Replacing residues in a minibinder against dihydrofolate reductase

The target is a bacterial dihydrofolate reductase.

Target sequence: MLVSIIVAASENNVIGINNMLPWRLSTDLKYFKSTTLGKPIVMGRKTFESLGKPLPGRPNIVITRQADYQPEGVYVVGSIKEGIEKAKTFEGEELFITGGSQIFEQAWPLIERIYLTRVYAVVPGDAFFPQIDGSEFELVSDERHEADEKNEHPFSFQVWERIKY

Starting binder: MSLEEQLKALVRMSEEEQVEWLREQMRRAAEELGLTPKEFKRAMLKAVAKYGRNNSPLQQAEADIEDILERLVKEEEQ

Predicted complex (target, then binder):
Amino acid sequence: MLVSIIVAASENNVIGINNMLPWRLSTDLKYFKSTTLGKPIVMGRKTFESLGKPLPGRPNIVITRQADYQPEGVYVVGSIKEGIEKAKTFEGEELFITGGSQIFEQAWPLIERIYLTRVYAVVPGDAFFPQIDGSEFELVSDERHEADEKNEHPFSFQVWERIKY
Amino acid sequence: MSLEEQLKALVRMSEEEQVEWLREQMRRAAEELGLTPKEFKRAMLKAVAKYGRNNSPLQQAEADIEDILERLVKEEEQ
């Protein structure tokens, strides 16, 4: 099963501020839904809590060390390794690690593909995405979108794949 | 209950409950305000954007709400 990240990050690699998105990008929200639907999503507790409920139509796997954390409609695991193992019990070819910052950092050695919405803005924030190293991942797709009434900034849907040597 | 509070409650509902709530609000908007389905969709999404600035679940639910509204508009237009 392919281990992927899906994320939106600004030019200065911000992914969040105060547990919220720093922008409104309606097209990216639709992209996230269509890309992950029917496939396992793996996230940290804070990212799950920012959603308000489990995302329908896909297994929701939440990583936490809190022993008594048992929200309805999700699978709770204690580590990224356990989260990936749980995801592999479902049918399919791909799982998505959806954040936050600590989860991305801890999962990084295992990542094979990154679905990156690059938001062309510099914004303040308190949660960050790791800088992608071009010797480690190569850009294989880049679809540019302009700002409009529903999207506050220009952005690209990028796909990066780990370089296999 | 204010629209803001109703939208915060909406995002916690199941998809089936969200569809039925939005269908009823569309019906009431047509009867009470004379809004077309497209006008209702636009007004509702503006409200979602406005109140989502201070509520992460609502901010993140915009795409799902828009998808439901698009289905409801198509139902009325055939």

Every structure and every effect on binding described here is a computational prediction, with nothing measured.

The binder's Gln60 lies against target Leu21 and hydrogen-bonds to target Ser50, while its Lys50 makes no lasting contact. True or false: K50Y with Q60W would cost the binder some predicted binding.

Result: False; it gains, and both replacements stay. Trp60 nestles among target Leu21, Leu29, Phe32 and Leu51, and its backbone hydrogen-bonds to target Lys33. A large ring probably suits this greasy pocket, though Tyr50, which makes no steady contact, may also contribute.

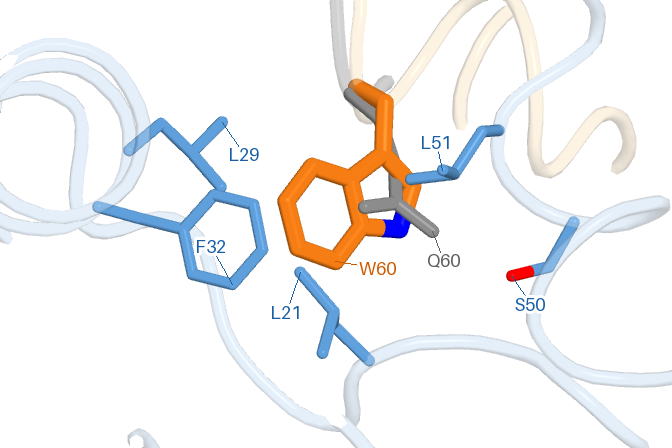
Q60W beside target Leu21, Leu29, Phe32, Ser50 and Leu51, with the old side chain gray, the new one orange and target residues blue. Only one of the repeated predictions is pictured each time, with dashes for its possible hydrogen bonds; only those that persist from model to model count as bonds in the text.

Binder Asn54 grazes target Met20, Gln59 rests on Met20 and Leu21 and hydrogen-bonds to the latter's backbone, Trp60 fills the pocket, and Glu66 pairs with target Lys150. Do N54T, Q59L, W60L and E66Y together make a better or a worse predicted binder?

Result: A far worse one, with no reliable placement on the target. Losing the ring and the polar links could each matter.

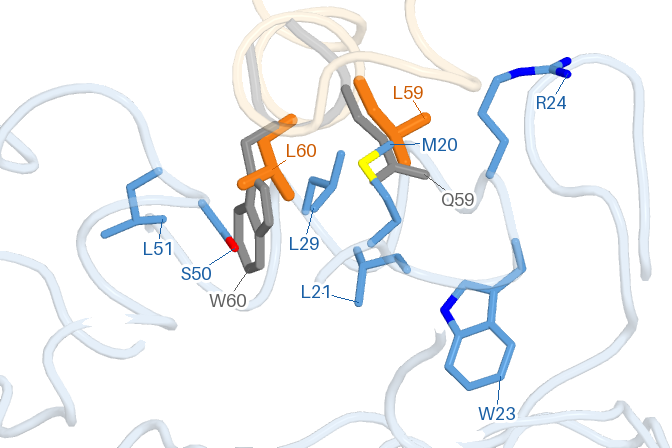
W60L and Q59L near target Met20, Leu21, Leu29 and Leu51.

Binder Glu66 forms a salt bridge with target Lys150. Does E66W raise, lower or preserve predicted binding?

Result: It roughly preserves it, and is not kept. Trp66 lies against target Glu149 and Lys150, and binder Ala63 gains contact with target Ser26. The new packing may offset the lost charge pair.

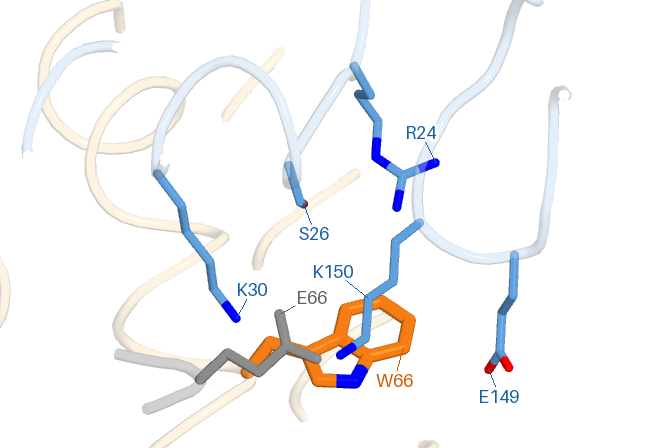
E66W near target Lys30, Glu149 and Lys150.

Binder Glu15 brushes target Lys53, and Glu62 forms a salt bridge with target Arg24. Can a variant with E15F and E62D out-bind the best design so far in the prediction?

Result: No, it falls far short, with no dependable bound arrangement. Aspartate keeps the charge but may be too short to reach the arginine, though Phe15 could also be responsible.

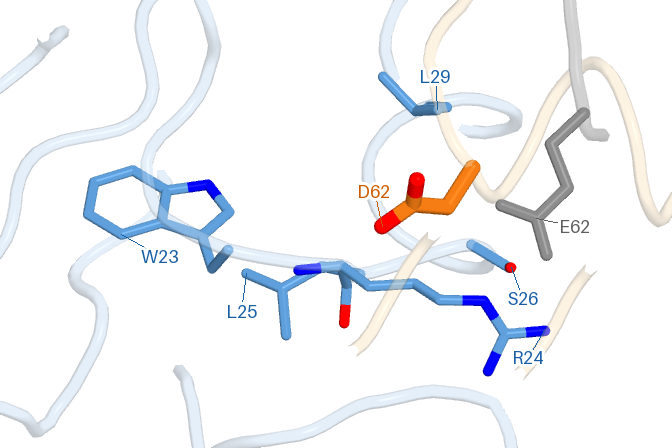
E62D near target Arg24, Ser26 and Leu29, with the variant laid onto the earlier design's pose.

True or false: E62K alone, reversing the binder charge that pairs with target Arg24, would weaken predicted binding.

Result: True, and badly; the binder cannot be placed with confidence. Lysine would put positive charge beside an arginine. Together with the aspartate variant, this suggests that both charge and reach matter here.

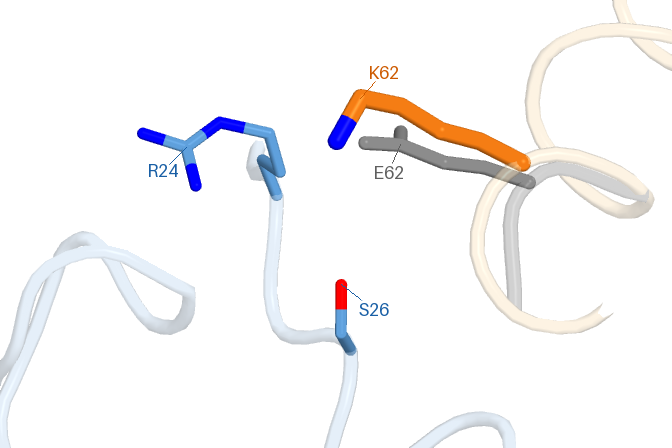
E62K beside target Arg24 and Ser26.

Binder Gln18, on the second helix, just reaches target Lys53. Is Q18L expected to make a better or a worse binder?

Result: A worse one. Leu18 has no steady contact, although binder Gln59 gains a hydrogen bond to the backbone of target Trp23. These small shifts do not clearly explain the loss.

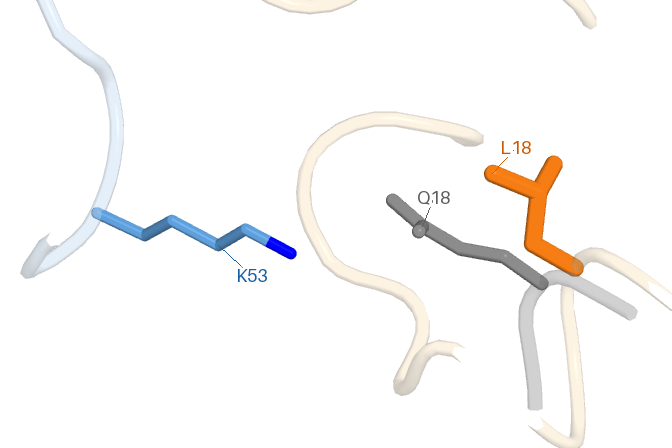
Q18L near target Lys53.

Binder Ser56 hydrogen-bonds to the backbone of target Asn19 and Ser50 and touches Met20, while Gln59 bonds to the backbone of target Leu21. Do S56H and Q59Y together raise, lower or preserve modelled binding?

Result: They lower it sharply, leaving the complex uncertain. Bulky rings probably fit poorly where slimmer polar side chains meet the target's backbone, but the two effects cannot be separated.

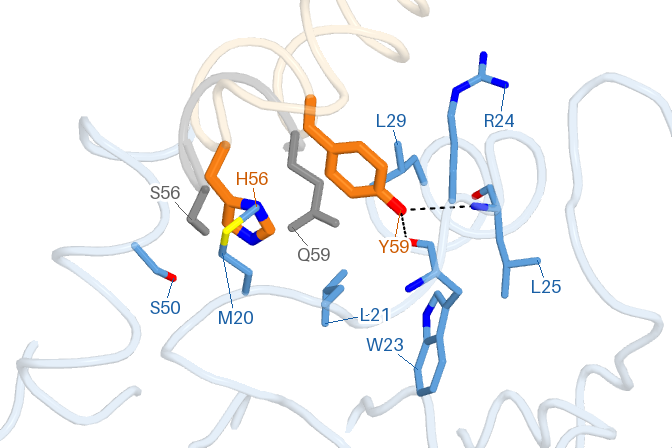
Q59Y and S56H near target Met20, Leu21, Trp23 and Ser50.

Binder Lys46, on the third helix, has no lasting target contact. Can the K46E variant beat the best design so far on predicted binding?

Result: Yes, it can, and Glu46 is carried forward. It makes no steady contact either, but binder Glu62 gains packing against target Leu29 while Ser56 loses it against target Met20. A more negative binder might suit this lysine-rich surface, though the contacts do not settle the cause.

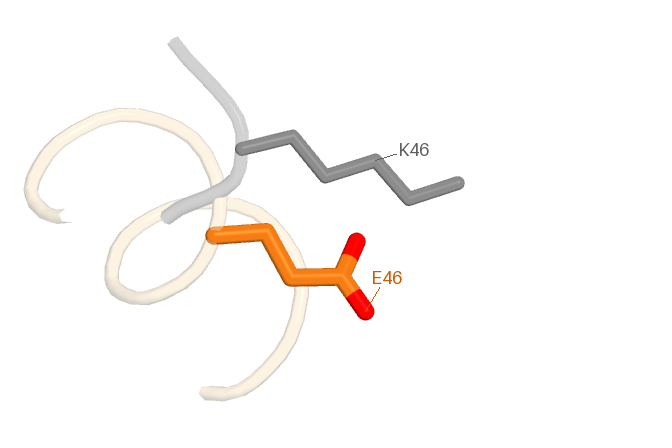
K46E, with no target residue close enough to draw.

Binder Ala30, on the second helix, does not engage the target. True or false: A30R would reduce predicted binding.

Result: False; binding is about the same, and the replacement is set aside. Arg30 also stays off the target, which probably explains the tie.

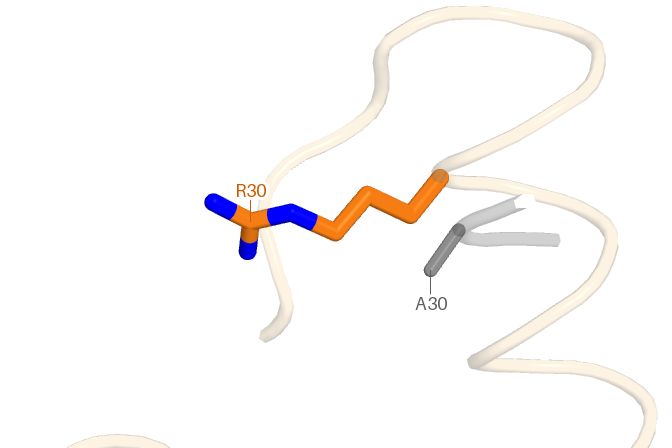
A30R, with no target residue within drawing range.

Binder Thr36 sits in a loop without steady target contact. Does T36S give a better or a worse predicted binder?

Result: Neither; it stays comparable and is not adopted. Ser36 finds no partner either, so dropping a methyl group here seems to matter little.

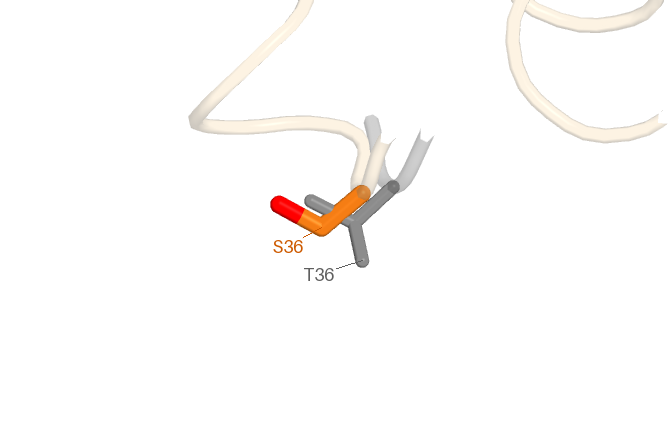
T36S, with no target residue near enough to show.

Binder Asn55, in the loop before the fourth helix, skims target Met20. Is N55W predicted to raise, lower or preserve binding?

Result: It raises it, and joins the best design so far. Trp55 itself only skims Met20, but neighboring Ser56 regains its packing against that target residue. The benefit may come indirectly, from how the loop settles.

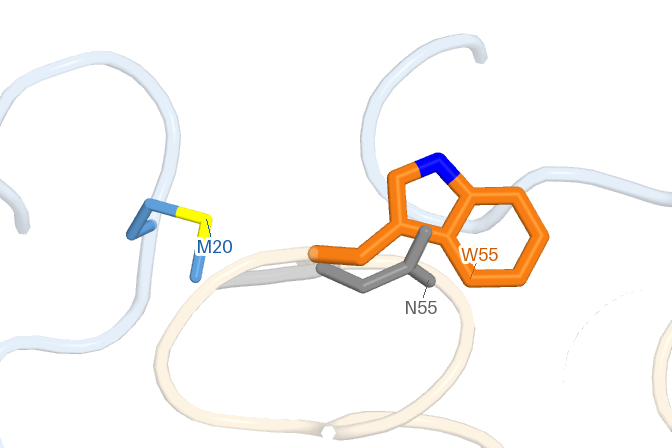
N55W beside target Met20.

The backbone of binder Val11 hydrogen-bonds to target Lys53, Arg42 has no steady partner, Arg53 grazes target Met20, and Gln59 holds target Met20 and Leu21. Can V11Y, R42M, R53Y and Q59W together improve on the best design so far in the model?

Result: No, they fall far short, with no trustworthy docking. Every variant that replaces Gln59 has fared this way, which hints that its hydrogen bond matters, but each carried other replacements.

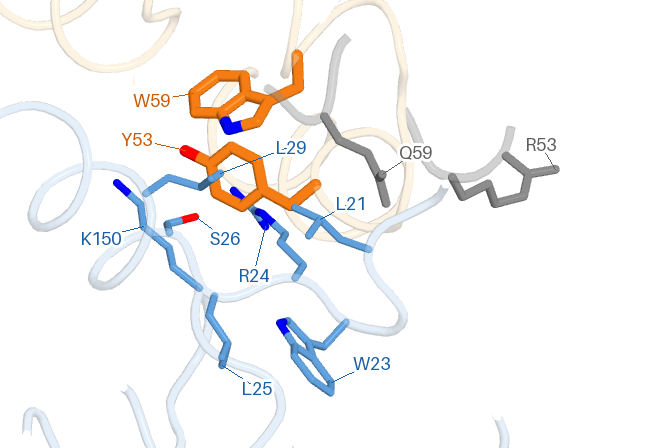
Q59W and R53Y near target Leu21, Trp23, Arg24 and Leu29, with the variant laid onto the earlier design's pose.

Binder Glu46 has no steady contact, Trp60 occupies the pocket, Glu66 now pairs with target Lys30 and Lys150, and Asp67 pairs with target Lys33. True or false: E46W, W60L, E66Y and D67Q together would sacrifice predicted binding.

Result: True, a great deal, and the binder's position becomes uncertain. Shrinking the pocket residue while removing acids that face lysines probably takes away both packing and charge attraction.

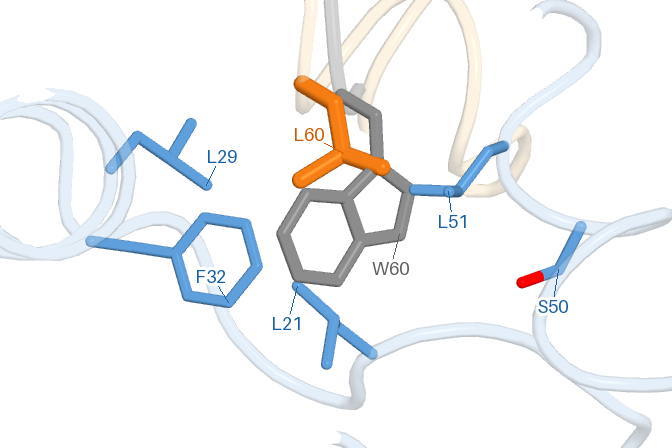
W60L beside target Leu21, Leu29, Phe32 and Leu51.

Binder Ser14 lies in a loop, Arg28 and Ala30 on the second helix, and Met44 on the third, all without lasting target contact. Do S14P, R28K, A30R and M44I make a better or a worse binder in the prediction?

Result: A better one, and all four are kept. None of the new residues engages the target, so contacts do not explain the gain. Proline might stiffen the loop, but only A30R was tried alone, and it tied.

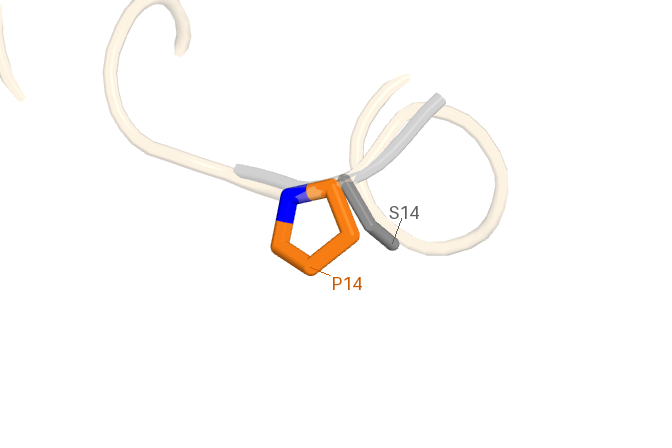
S14P, with no target residue close enough to draw.

Binder Trp60 touches target Leu21, Leu29, Phe32 and Leu51. Does W60R raise, lower or preserve computed binding?

Result: It lowers it greatly. Arg60 keeps target Leu21 and Leu51 and hydrogen-bonds to Ser50, but leaves Leu29 and Phe32. Binder Pro57 gains contact with target Ser50, while Glu62 loses target Leu29. As with the original glutamine, a polar bond seems a poor substitute for filling the pocket.

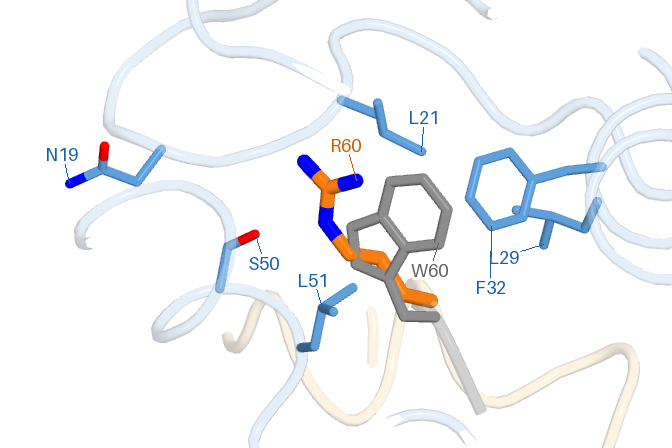
W60R among target Leu21, Leu29, Phe32, Ser50 and Leu51.

Binder Val11 bonds through its backbone to target Lys53, and Trp60 sits in the hydrophobic pocket. Is a variant with V11Q and W60M predicted to out-bind the best design so far?

Result: No, it falls far short. Gln11 keeps the backbone bond and adds one to the backbone of target Leu51. Met60 touches the pocket's leucines but misses target Phe32, suggesting that hydrophobicity without the ring's size is not enough, although Gln11 may share the blame.

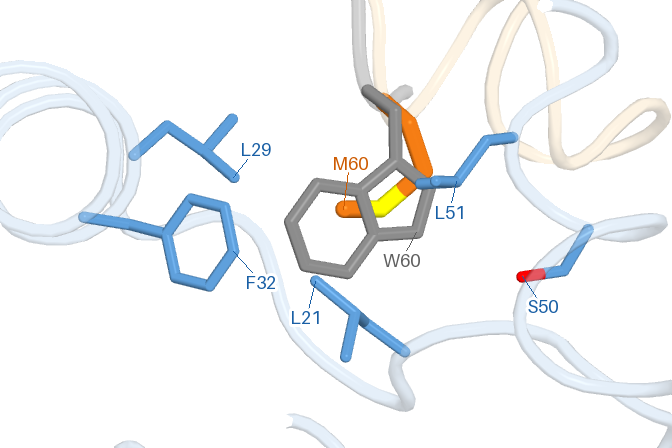
W60M among target Leu21, Leu29, Phe32 and Leu51.

Binder Glu70 forms a salt bridge with target Lys30. True or false: E70Y would give up some predicted binding.

Result: True, and the loss is large. Tyr70 finds no steady partner, though binder Pro57 picks up target Ser50. Unlike the tryptophan tried at position 66, this ring apparently offers nothing in exchange for the charge pair.

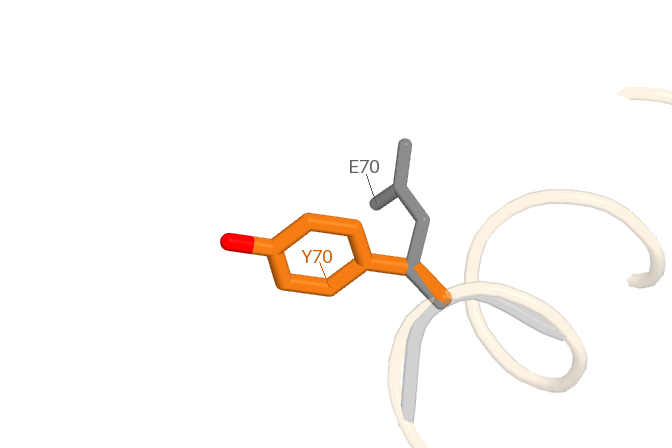
E70Y, with the old binder laid onto the new pose and no target residue close enough to draw.

Binder Asp67 forms a salt bridge with target Lys33. Does D67N make a better or a worse modelled binder?

Result: A far worse one. Asn67 only brushes target Lys30. Binder Glu62 loses its bond to target Ser26, and both it and Ala63 come off target Leu29, while new contacts from Pro57 to target Ser50 and the Trp60 backbone to target Lys33 do not compensate. Asparagine is nearly aspartate's size, so the missing charge is the likely cause.

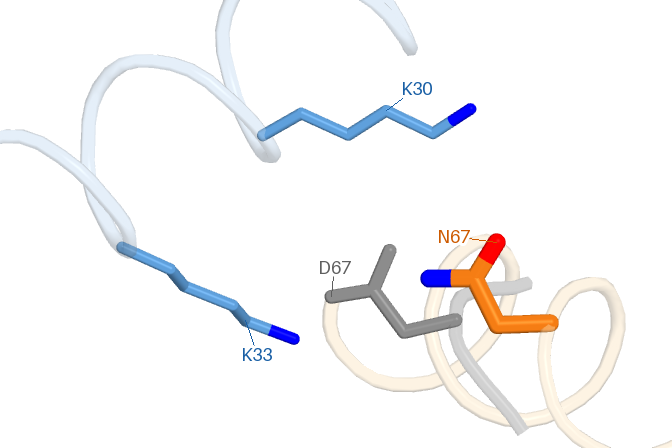
D67N near target Lys30 and Lys33.

The best design overall carries S14P, R28K, A30R, M44I, K46E, K50Y, N55W and Q60W. It is predicted to bind far better than the starting binder, with a confidently modelled interface.

Final binder: MSLEEQLKALVRMPEEEQVEWLREQMRKAREELGLTPKEFKRAILEAVAYYGRNWSPLQWAEADIEDILERLVKEEEQ

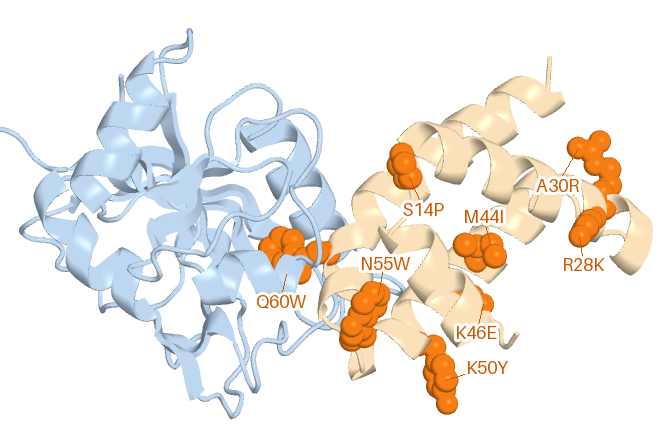
The final complex, with the target pale blue, the binder pale orange and side chains that differ from the start as orange spheres.

The predictions favor an interface carried by the binder's fourth helix, with tryptophan at position 60 filling the pocket of target Leu21, Leu29, Phe32 and Leu51. Around it they favor acids: Glu62 against target Arg24, Asp67 against Lys33, and Glu70 against Lys30. Binder Asp64 also pairs with target Lys33 but was never varied, and position 66 accepts either glutamate or tryptophan.

The best models also keep binder Ser56 and Gln59 hydrogen-bonded to the target's backbone, though these were only replaced in combinations. At the edge, they favor Trp55 near target Met20, and Glu46 despite its closeness to the like charge of target Glu149. What they disfavor is a smaller or polar residue at binder position 60, a positive charge at 62, and loss of the acid at 67 or 70.